Scientist: The binder covers a face of its target built from strands, helices and a connecting loop, with greasy patches set among many positive charges. The target is a DUF5611 domain-containing protein from Thermoplasmata, and the binder is a 64-residue minibinder. Here are both sequences.
Target: MREYKIKKGHNVDLQDLVHKYFGVKGDVEKGFKFNAGAIGIVFIQKKGSSLFIDVEPSREKCSDFSVIRKWNDFLFEATGKTAKERKKELTKI
Starting binder: QKLLDLSSGGIFFSLEHLEFFSEVIEEFDNGMSEEEAYKKIKKKFPDFSDDFIKNFIKYLKKNQ

A model of the two together, with the target as the first chain:
Amino acid sequence: MREYKIKKGHNVDLQDLVHKYFGVKGDVEKGFKFNAGAIGIVFIQKKGSSLFIDVEPSREKCSDFSVIRKWNDFLFEATGKTAKERKKELTKI
Amino acid sequence: QKLLDLSSGGIFFSLEHLEFFSEVIEEFDNGMSEEEAYKKIKKKFPDFSDDFIKNFIKYLKKNQ
């Protein structure tokens, strides 16, 4: 489980974003799991200004790299932060 | 019966992989060279096949 801080002032409808990118609906405040295809099973939950994510990798190998760009686009829209910015937050004390 | 058959083509995308390769995509879009991208991926995941890394870089070039 990883915590991603949402950028201050970044305001999005996370349920709408999950539907836009993954075609599923769920209660992001309560948290839910969904099948993200080649990525595997994703858990997502919004708590205040934080987004909590976990990934259970697919049992099938994937070489479709477009899923990585889709993932990054989703997280950028959800958090307002680039992958580089998100990485720095995981390593800060 | 065996997870060892999972060695055929592609990879399993963990959250660590998704985030690392997202960063490489961003860096490549911002001017990182193919050689720099190859070296960065190989250093982070030395057990990845050269074919996988080359295919990822080929994908980056198509989408630049």
Which parts meet?

Colleague: The binder's first loop, residues 11 to 13, lies along the target's Arg59 to Cys62 and reaches Val67 and Ile68. Its helix 2 sets Leu15 and Leu18 against the target's Ile39, Val55 and Trp71, while Glu19, Glu23, Glu26 and Asp29 face basic residues such as Arg86, Lys87 and Arg69. Helix 4 places Phe52, Phe56 and Tyr59 on the target's Phe65. All of this is modelled: the structures are computed, and each outcome is a predicted shift in binding that nobody has measured.

Scientist: Take I11L + Y59W first, in the loop and helix 4. What's the binding verdict?

Colleague: Favorable: stronger binding is predicted, and both replacements enter the working design. Leu11 keeps the backbone hydrogen bond that Ile11 made with the target's Cys62, and Trp59 stays on Phe65 and Ser66. Nearby, the binder's Phe13 now reaches Ala38 and Ile39, and Leu18 reaches Ile68. Tryptophan's larger aromatic surface probably suits Phe65, but the two replacements can't be credited separately.

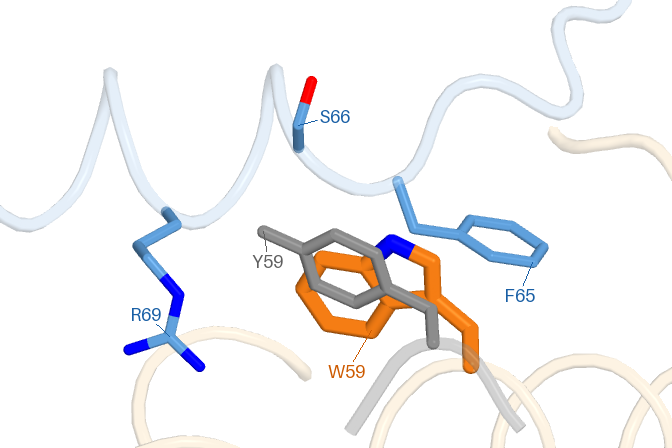
Y59W in close-up, with the old side chain gray, the new one orange and the target's Phe65, Ser66 and Arg69 blue. Each close-up shows one of several predicted models, with close polar atoms joined by dashes; the discussion ignores those that don't recur across predictions.

Scientist: Next, L4I + F12Y. Would this mutant disrupt binding to the target?

Colleague: No, binding looks undisturbed in the prediction, and the working design stays as it is. Residue 4, in helix 1, has no steady contact with the target before or after. In the loop, Tyr12 lies against the target's Arg59, Glu60 and Lys61 just as Phe12 did. The ring probably does the work there, with the added hydroxyl changing little.

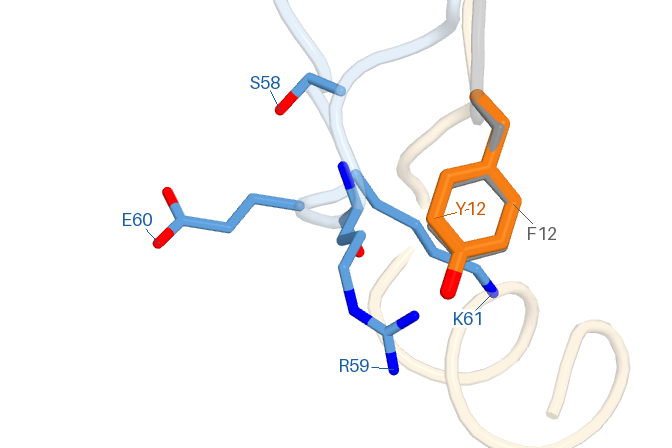
F12Y in close-up, beside the target's Ser58, Arg59, Glu60 and Lys61.

Scientist: Now helix 1 alone, with L3R + L4F. Which direction does the affinity for the target move?

Colleague: Nowhere; it is predicted to stay put, so neither replacement is kept. Leu3 only grazes the target's Lys61, and Arg3 loses even that. Residue 4 touches nothing on the target as leucine or phenylalanine. Glu23 gives up its packing on Lys84, evidently at little cost. These two positions seem to sit at the margin of the interface.

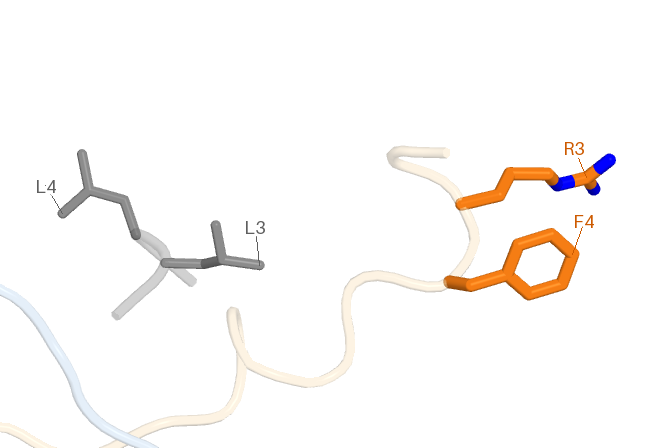
L3R and L4F in close-up, the old binder laid onto the new pose, with no target residue close enough to be drawn.

Scientist: Any binding benefit from L11D + E23P?

Colleague: None. It's a liability, with a large predicted loss, and the working design is unchanged. Asp11 no longer makes the backbone hydrogen bond with the target's Cys62, and neighboring Phe12 comes off Arg59, Glu60 and Lys61. In helix 2, Pro23 lacks the salt bridge that Glu23 made with Lys87 and rests on Ala83 instead. New contacts from Glu19 to Leu90 and Ser22 to Asn72 don't make up for this. Proline generally fits poorly in mid-helix, which may contribute, but the pair can't be split.

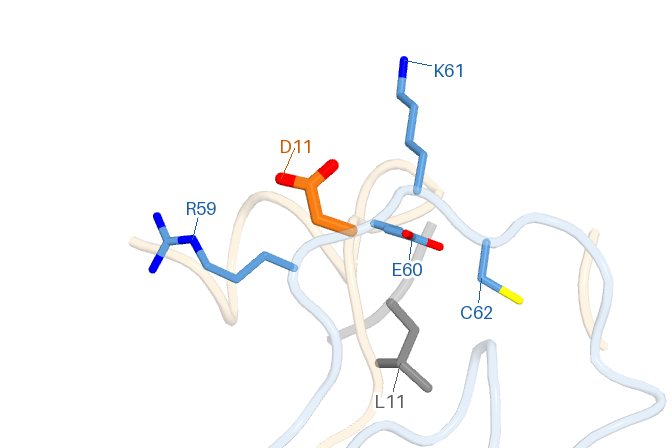
L11D in close-up, the old binder laid onto the new pose, near the target's Arg59, Glu60, Lys61 and Cys62.

Scientist: True or false: E19L + F21H would cost the binder some of its binding to the target.

Colleague: True; binding is predicted to be lost, and by a wide margin, so both are dropped. Glu19, in helix 2, forms salt bridges with the target's Arg2 and Arg86, hydrogen-bonds to Trp71 and packs on Tyr4. Leu19 has none of these and lies against Ala83 and Lys87. His21 stays on Ile68, as Phe21 was. Leu15 also loses Trp71, and Leu18 loses Ile68. A likely reason is that leucine has no charge to offer the arginines, though F21H came along too.

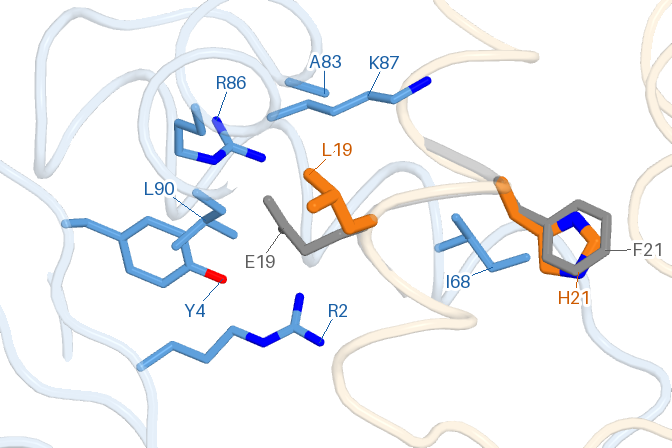
E19L and F21H in close-up, with the target's Arg2, Tyr4, Ile68, Ala83, Arg86, Lys87 and Leu90.

Scientist: What's the binding verdict on K2Y + S14T?

Colleague: Favorable: the prediction is stronger binding, and Tyr2 and Thr14 join the working design. Lys2, in helix 1, was only brushing the target's Lys61, and Tyr2 has no steady contact at all. In the loop, Ser14 made slight contact with Pro57, while Thr14 packs against it. Threonine's extra methyl group plausibly helps there, but nothing isolates it from K2Y.

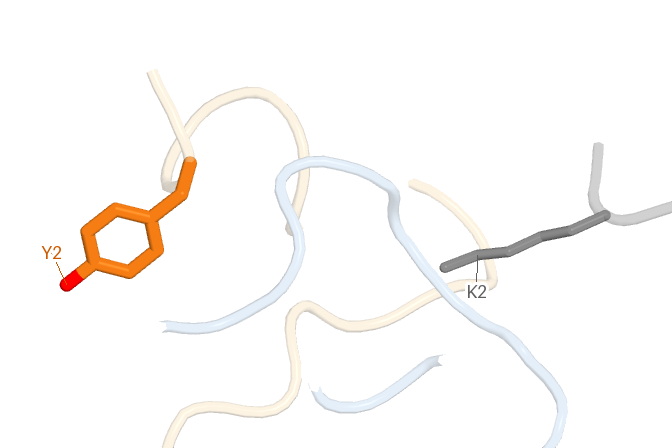
K2Y in close-up, the old binder laid onto the new pose, with no target residue close enough to be drawn.

Scientist: F12Y returns, now with Y38F in helix 3. Would that disrupt binding to the target?

Colleague: No, the model leaves binding undisturbed, and the working design carries on unaltered. Tyr12 again covers the target's Arg59, Glu60 and Lys61 as Phe12 does. Residue 38 doesn't touch the target with or without its hydroxyl, so there is little at the interface for this mutant to change.

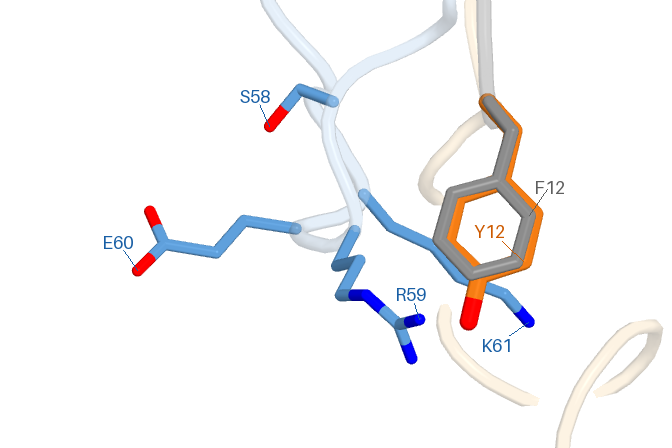
F12Y in close-up on the updated design, beside the target's Ser58, Arg59, Glu60 and Lys61.

Scientist: With F12Y + L15M, which direction does the affinity for the target move?

Colleague: Nowhere, by prediction; the working design keeps Phe12 and Leu15. Residue 15, in helix 2, stays on the target's Arg2 and Val55. Met15 gives up Trp71 but gains Tyr4 and Ile53. Leu18 loses Ile39 and Ile68, and Glu19 loses its packing on Tyr4. Methionine is nonpolar and close to leucine in size, which probably lets it serve here. Tyr12 keeps the contacts of Phe12.

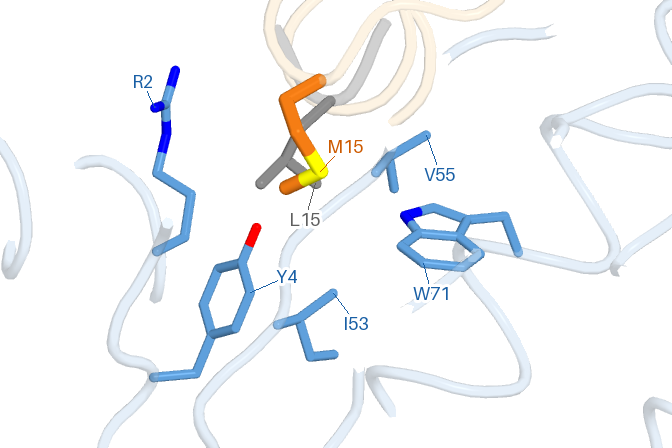
L15M in close-up, with the target's Arg2, Tyr4, Ile53, Val55 and Trp71.

Scientist: Any binding benefit from L6D + L18F?

Colleague: None. It's a predicted liability, and the mutant is set aside. Phe18, in helix 2, holds the target's Ile39, Ile68 and Trp71 and even adds Val67. The losses are in the loop: Leu11's backbone hydrogen bond with Cys62 goes, and Phe12 leaves Glu60 and Lys61. The bulkier ring may push the loop out of place. Residue 6, in helix 1, touches no target residue either way, yet L6D can't be ruled out as a cause.

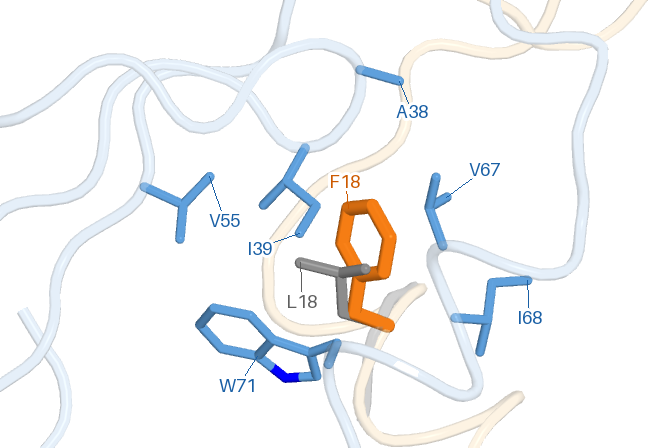
L18F in close-up, with the target's Ala38, Ile39, Val55, Val67, Ile68 and Trp71.

Scientist: True or false: F12Y + K43R would cost the binder some of its binding to the target.

Colleague: False; binding is retained in the prediction, with no gain to carry forward. Tyr12 sits on the target's Arg59, Glu60 and Lys61 once more. Residue 43, in helix 3, is away from the target, and lysine and arginine are both positively charged, so little would be expected to change.

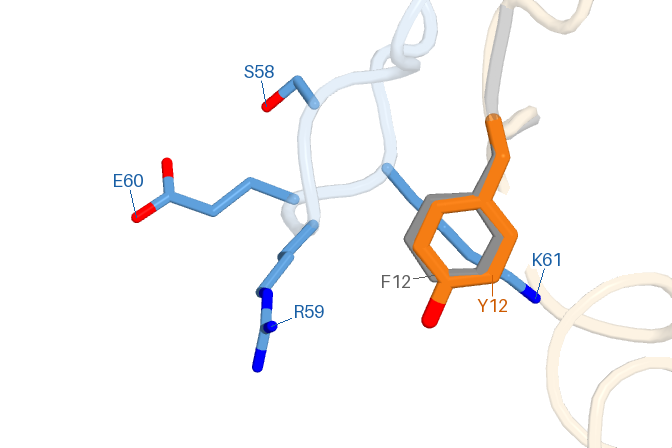
F12Y in close-up, this time from the mutant with K43R, beside the target's Ser58, Arg59, Glu60 and Lys61.

Scientist: What's the binding verdict on F12Y + F13Y, two neighbors in the loop?

Colleague: Indifferent: no real change is predicted, and both phenylalanines stay. Tyr13 keeps every contact of Phe13, with the target's Ala38, Ile39, Cys62, Val67 and Ile68, and its side chain adds hydrogen bonds to the backbone of Cys62 and Asp64. Tyr12 matches Phe12. The contacts don't show why the extra bonds bring no gain; the cost of pulling a hydroxyl out of water may cancel them.

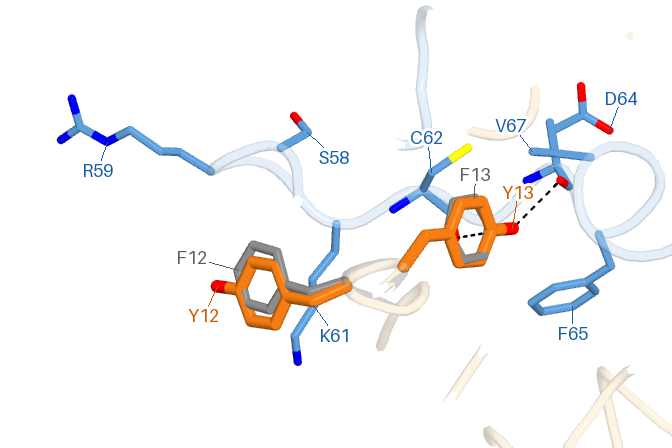
F12Y and F13Y in close-up, with the target's Ser58, Arg59, Lys61, Cys62, Asp64, Phe65 and Val67.

Scientist: Over to helix 4, with F56P + N63D. Would this mutant disrupt binding to the target?

Colleague: Yes, binding is badly disrupted in the prediction, and the working design keeps Phe56 and Asn63. Phe56 packs on the target's Phe65, and Pro56 touches nothing. Asn63's backbone hydrogen bond to Arg69 is also gone with Asp63, as is Glu19's salt bridge with Arg2. Phe13 and Phe21 move onto Phe65, without rescuing the result. Losing an aromatic partner for Phe65 is a likely part of the damage, but the two replacements' shares are unknown.

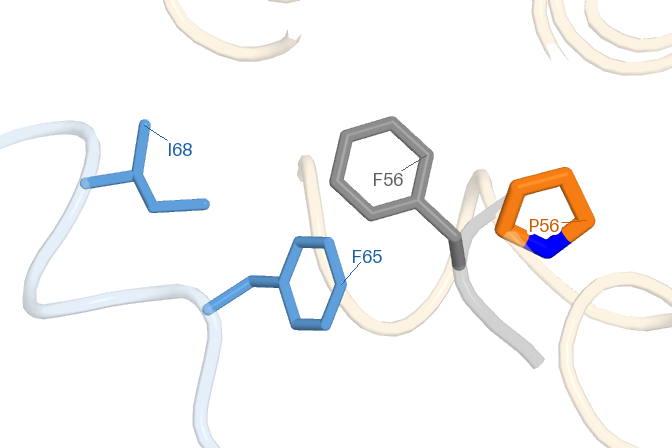
F56P in close-up, with the target's Phe65 and Ile68.

Scientist: Which direction does the affinity for the target move with S8N + E26N?

Colleague: Downward, by prediction, so neither is adopted. Glu26, in helix 2, hydrogen-bonds to the target's Asn72 and to the backbone of Ala83, and packs on Thr82 and Ala83. Asn26 keeps only the bond to Asn72. In the loop, Ser8 merely brushed Lys61, and Asn8 doesn't reach it. Glu19 loses its salt bridge with Arg2, and Ile25 its packing on Arg69. Asparagine's shorter side chain probably can't span what glutamate does.

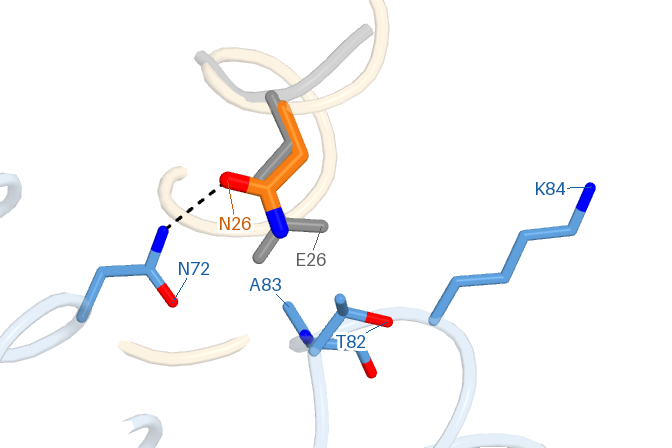
E26N in close-up, with the target's Asn72, Thr82, Ala83 and Lys84.

Scientist: Any binding benefit from L4A + E23K?

Colleague: No benefit, no harm, according to the prediction, and the working design stands. Glu23 packs on the target's Lys84 and pairs with Lys87. Lys23 lies on both lysines, with its own positive charge close to that of Lys87. That ought to hurt, and the contacts don't fully explain why it doesn't. One possible offset is that the binder's Lys40 no longer crowds Lys87. Residue 4 remains out of contact.

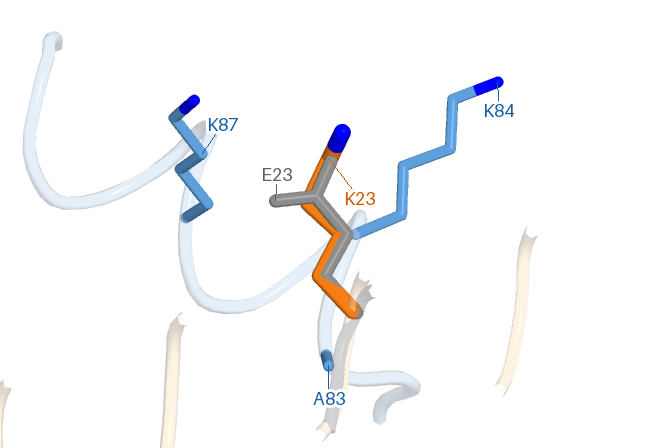
E23K in close-up, with the target's Ala83, Lys84 and Lys87.

Scientist: True or false: L15E + W59Y, the second restoring the original tyrosine, would cost the binder some of its binding to the target.

Colleague: True, some binding is predicted to be lost, and Leu15 and Trp59 remain. Glu15 still packs on the target's Arg2 and Val55, but it leaves Trp71 and brings a negative charge close to Asp54, a probable source of repulsion. Tyr59 holds Phe65 and Ser66 but not Arg69, which Trp59 also covers. Glu19 loses its hydrogen bond to Trp71 as well. The two replacements can't be weighed separately.

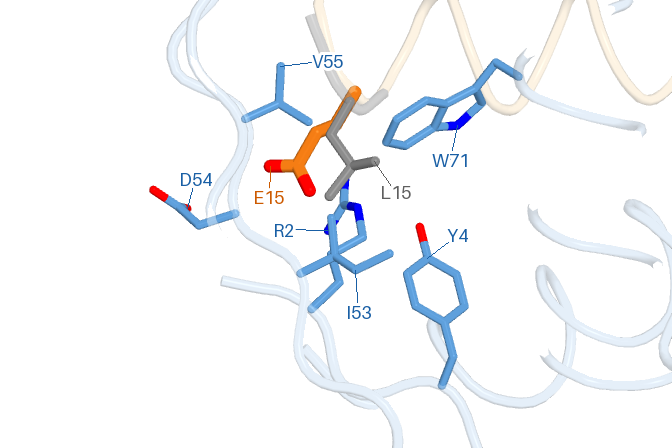
L15E in close-up, with the target's Arg2, Tyr4, Ile53, Asp54, Val55 and Trp71.

Scientist: What's the binding verdict on L11A + N63H?

Colleague: Unfavorable: weaker binding is predicted, and the working design is kept. Both backbone hydrogen bonds survive, residue 11 with the target's Cys62 and residue 63 to Arg69. What goes is packing nearby: Phe13 leaves Ala38 and Ile39, and Leu18 leaves Ile68. Alanine's smaller side chain may support the loop less well, though N63H could share the blame.

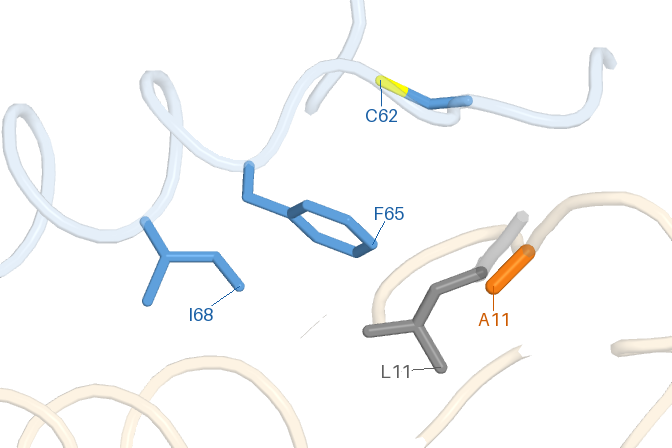
L11A in close-up, with the target's Cys62, Phe65 and Ile68.

Scientist: And L11M + F12Y? Would it disrupt binding to the target?

Colleague: No, binding is predicted to hold level, and Leu11 and Phe12 stay. Met11 keeps the backbone hydrogen bond with the target's Cys62 and also packs on Phe65 and Ile68. Tyr12 repeats the contacts of Phe12, and the binder's Asp5 gains a salt bridge with Lys61. The contacts don't show why these additions yield nothing, but a long nonpolar side chain at 11 is evidently acceptable.

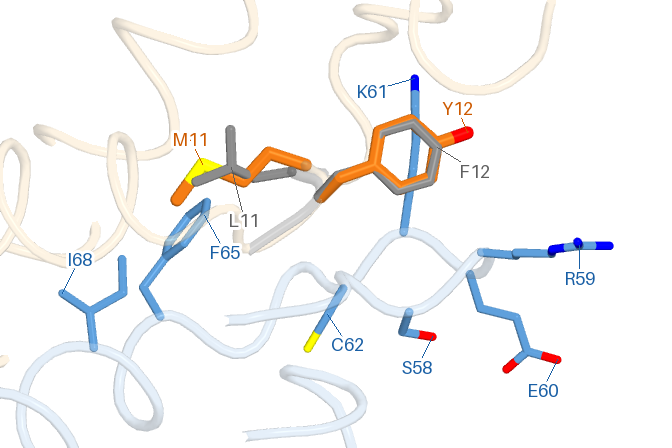
L11M and F12Y in close-up, with the target's Ser58, Arg59, Glu60, Lys61, Cys62, Phe65 and Ile68.

Scientist: Which direction does the affinity for the target move with E19L + S22V?

Colleague: Sharply downward in the prediction, and the mutant is rejected. Leu19 again lacks Glu19's salt bridges with the target's Arg2 and Arg86 and its hydrogen bond to Trp71, and packs only on Leu90. Val22 holds Asn72 and adds Ile68 and Ala83, while Leu15 and Leu18 lose contacts. E19L has now met a large loss with two different partners, which points to the missing charge without quite proving it.

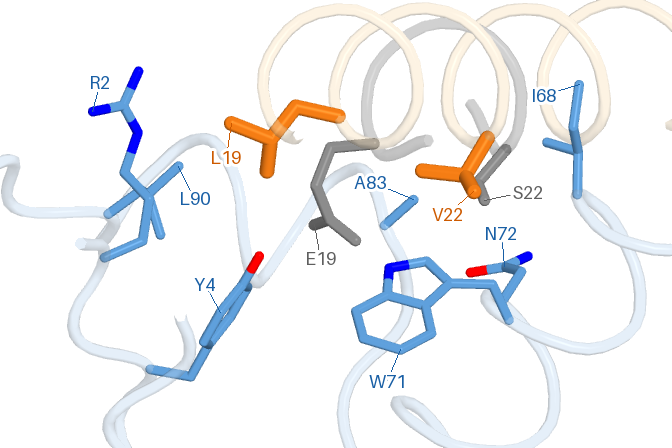
E19L and S22V in close-up, with the target's Arg2, Tyr4, Ile68, Trp71, Asn72, Ala83 and Leu90.

Scientist: Any binding benefit from E23Q + N63S?

Colleague: No benefit, no harm is predicted, so the working design doesn't change. Gln23 still packs on the target's Lys84 but has no charge to pair with Lys87. Ser63 bonds to Arg69 through its side chain, where Asn63 used its backbone. Glu19's salt bridge with Arg2 is lost too. As with Lys23, the pairing at 23 seems dispensable.

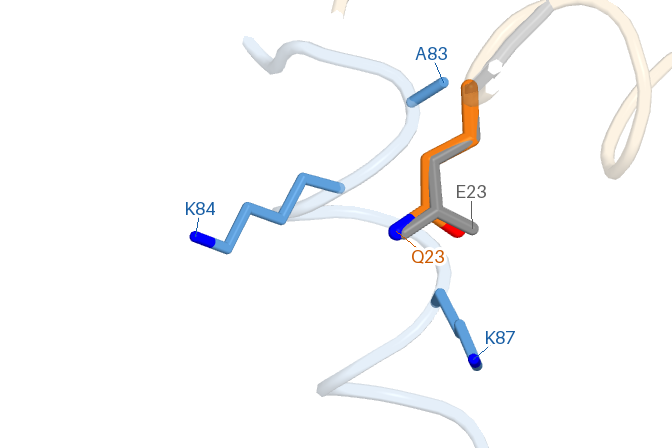
E23Q in close-up, with the target's Ala83, Lys84 and Lys87.

Scientist: So which design is the overall best?

Colleague: The working design after S14T and K2Y went in. It differs from the start by K2Y, I11L, S14T and Y59W, and is predicted to bind better than the start.
Final binder: QYLLDLSSGGLFFTLEHLEFFSEVIEEFDNGMSEEEAYKKIKKKFPDFSDDFIKNFIKWLKKNQ

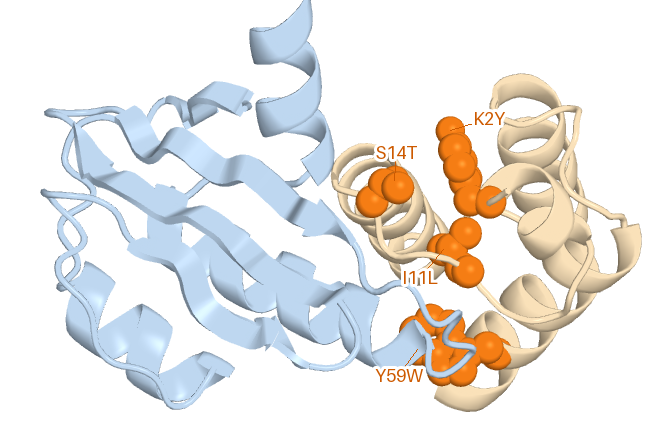
The whole final complex, with the target pale blue, the binder pale orange and the side chains that differ from the start as orange spheres.

Scientist: What, then, does this target want from a binder?

Colleague: The predictions favor an acid at 19 above all, facing the target's Arg2 and Arg86; leucine there came with a large loss both times. They also favor glutamate at 26, which reaches Asn72 and Ala83, although asparagine was tried only alongside S8N.

The greasy patches want nonpolar side chains. At 15, leucine or methionine serves near Val55, while an acid risks repulsion from Asp54. At 18, leucine is the safer choice, since phenylalanine came with a loss. At 11, leucine or methionine suits the loop beside Cys62, while aspartate and alanine both appeared in weaker mutants. Thr14, against Pro57, belongs to a favorable pair.

Aromatic rings suit 12 and 13, where phenylalanine and tyrosine look interchangeable, and also 56 and 59, which cover Phe65. Tryptophan is the favored choice at 59, though it never had a trial of its own.

Position 23 is forgiving: glutamate, glutamine and lysine all come out level. Proline is best avoided within the helices, as both mutants carrying one fell far behind, each with a second replacement. Changes at 4, 38 and 43, away from the target, offer little to gain.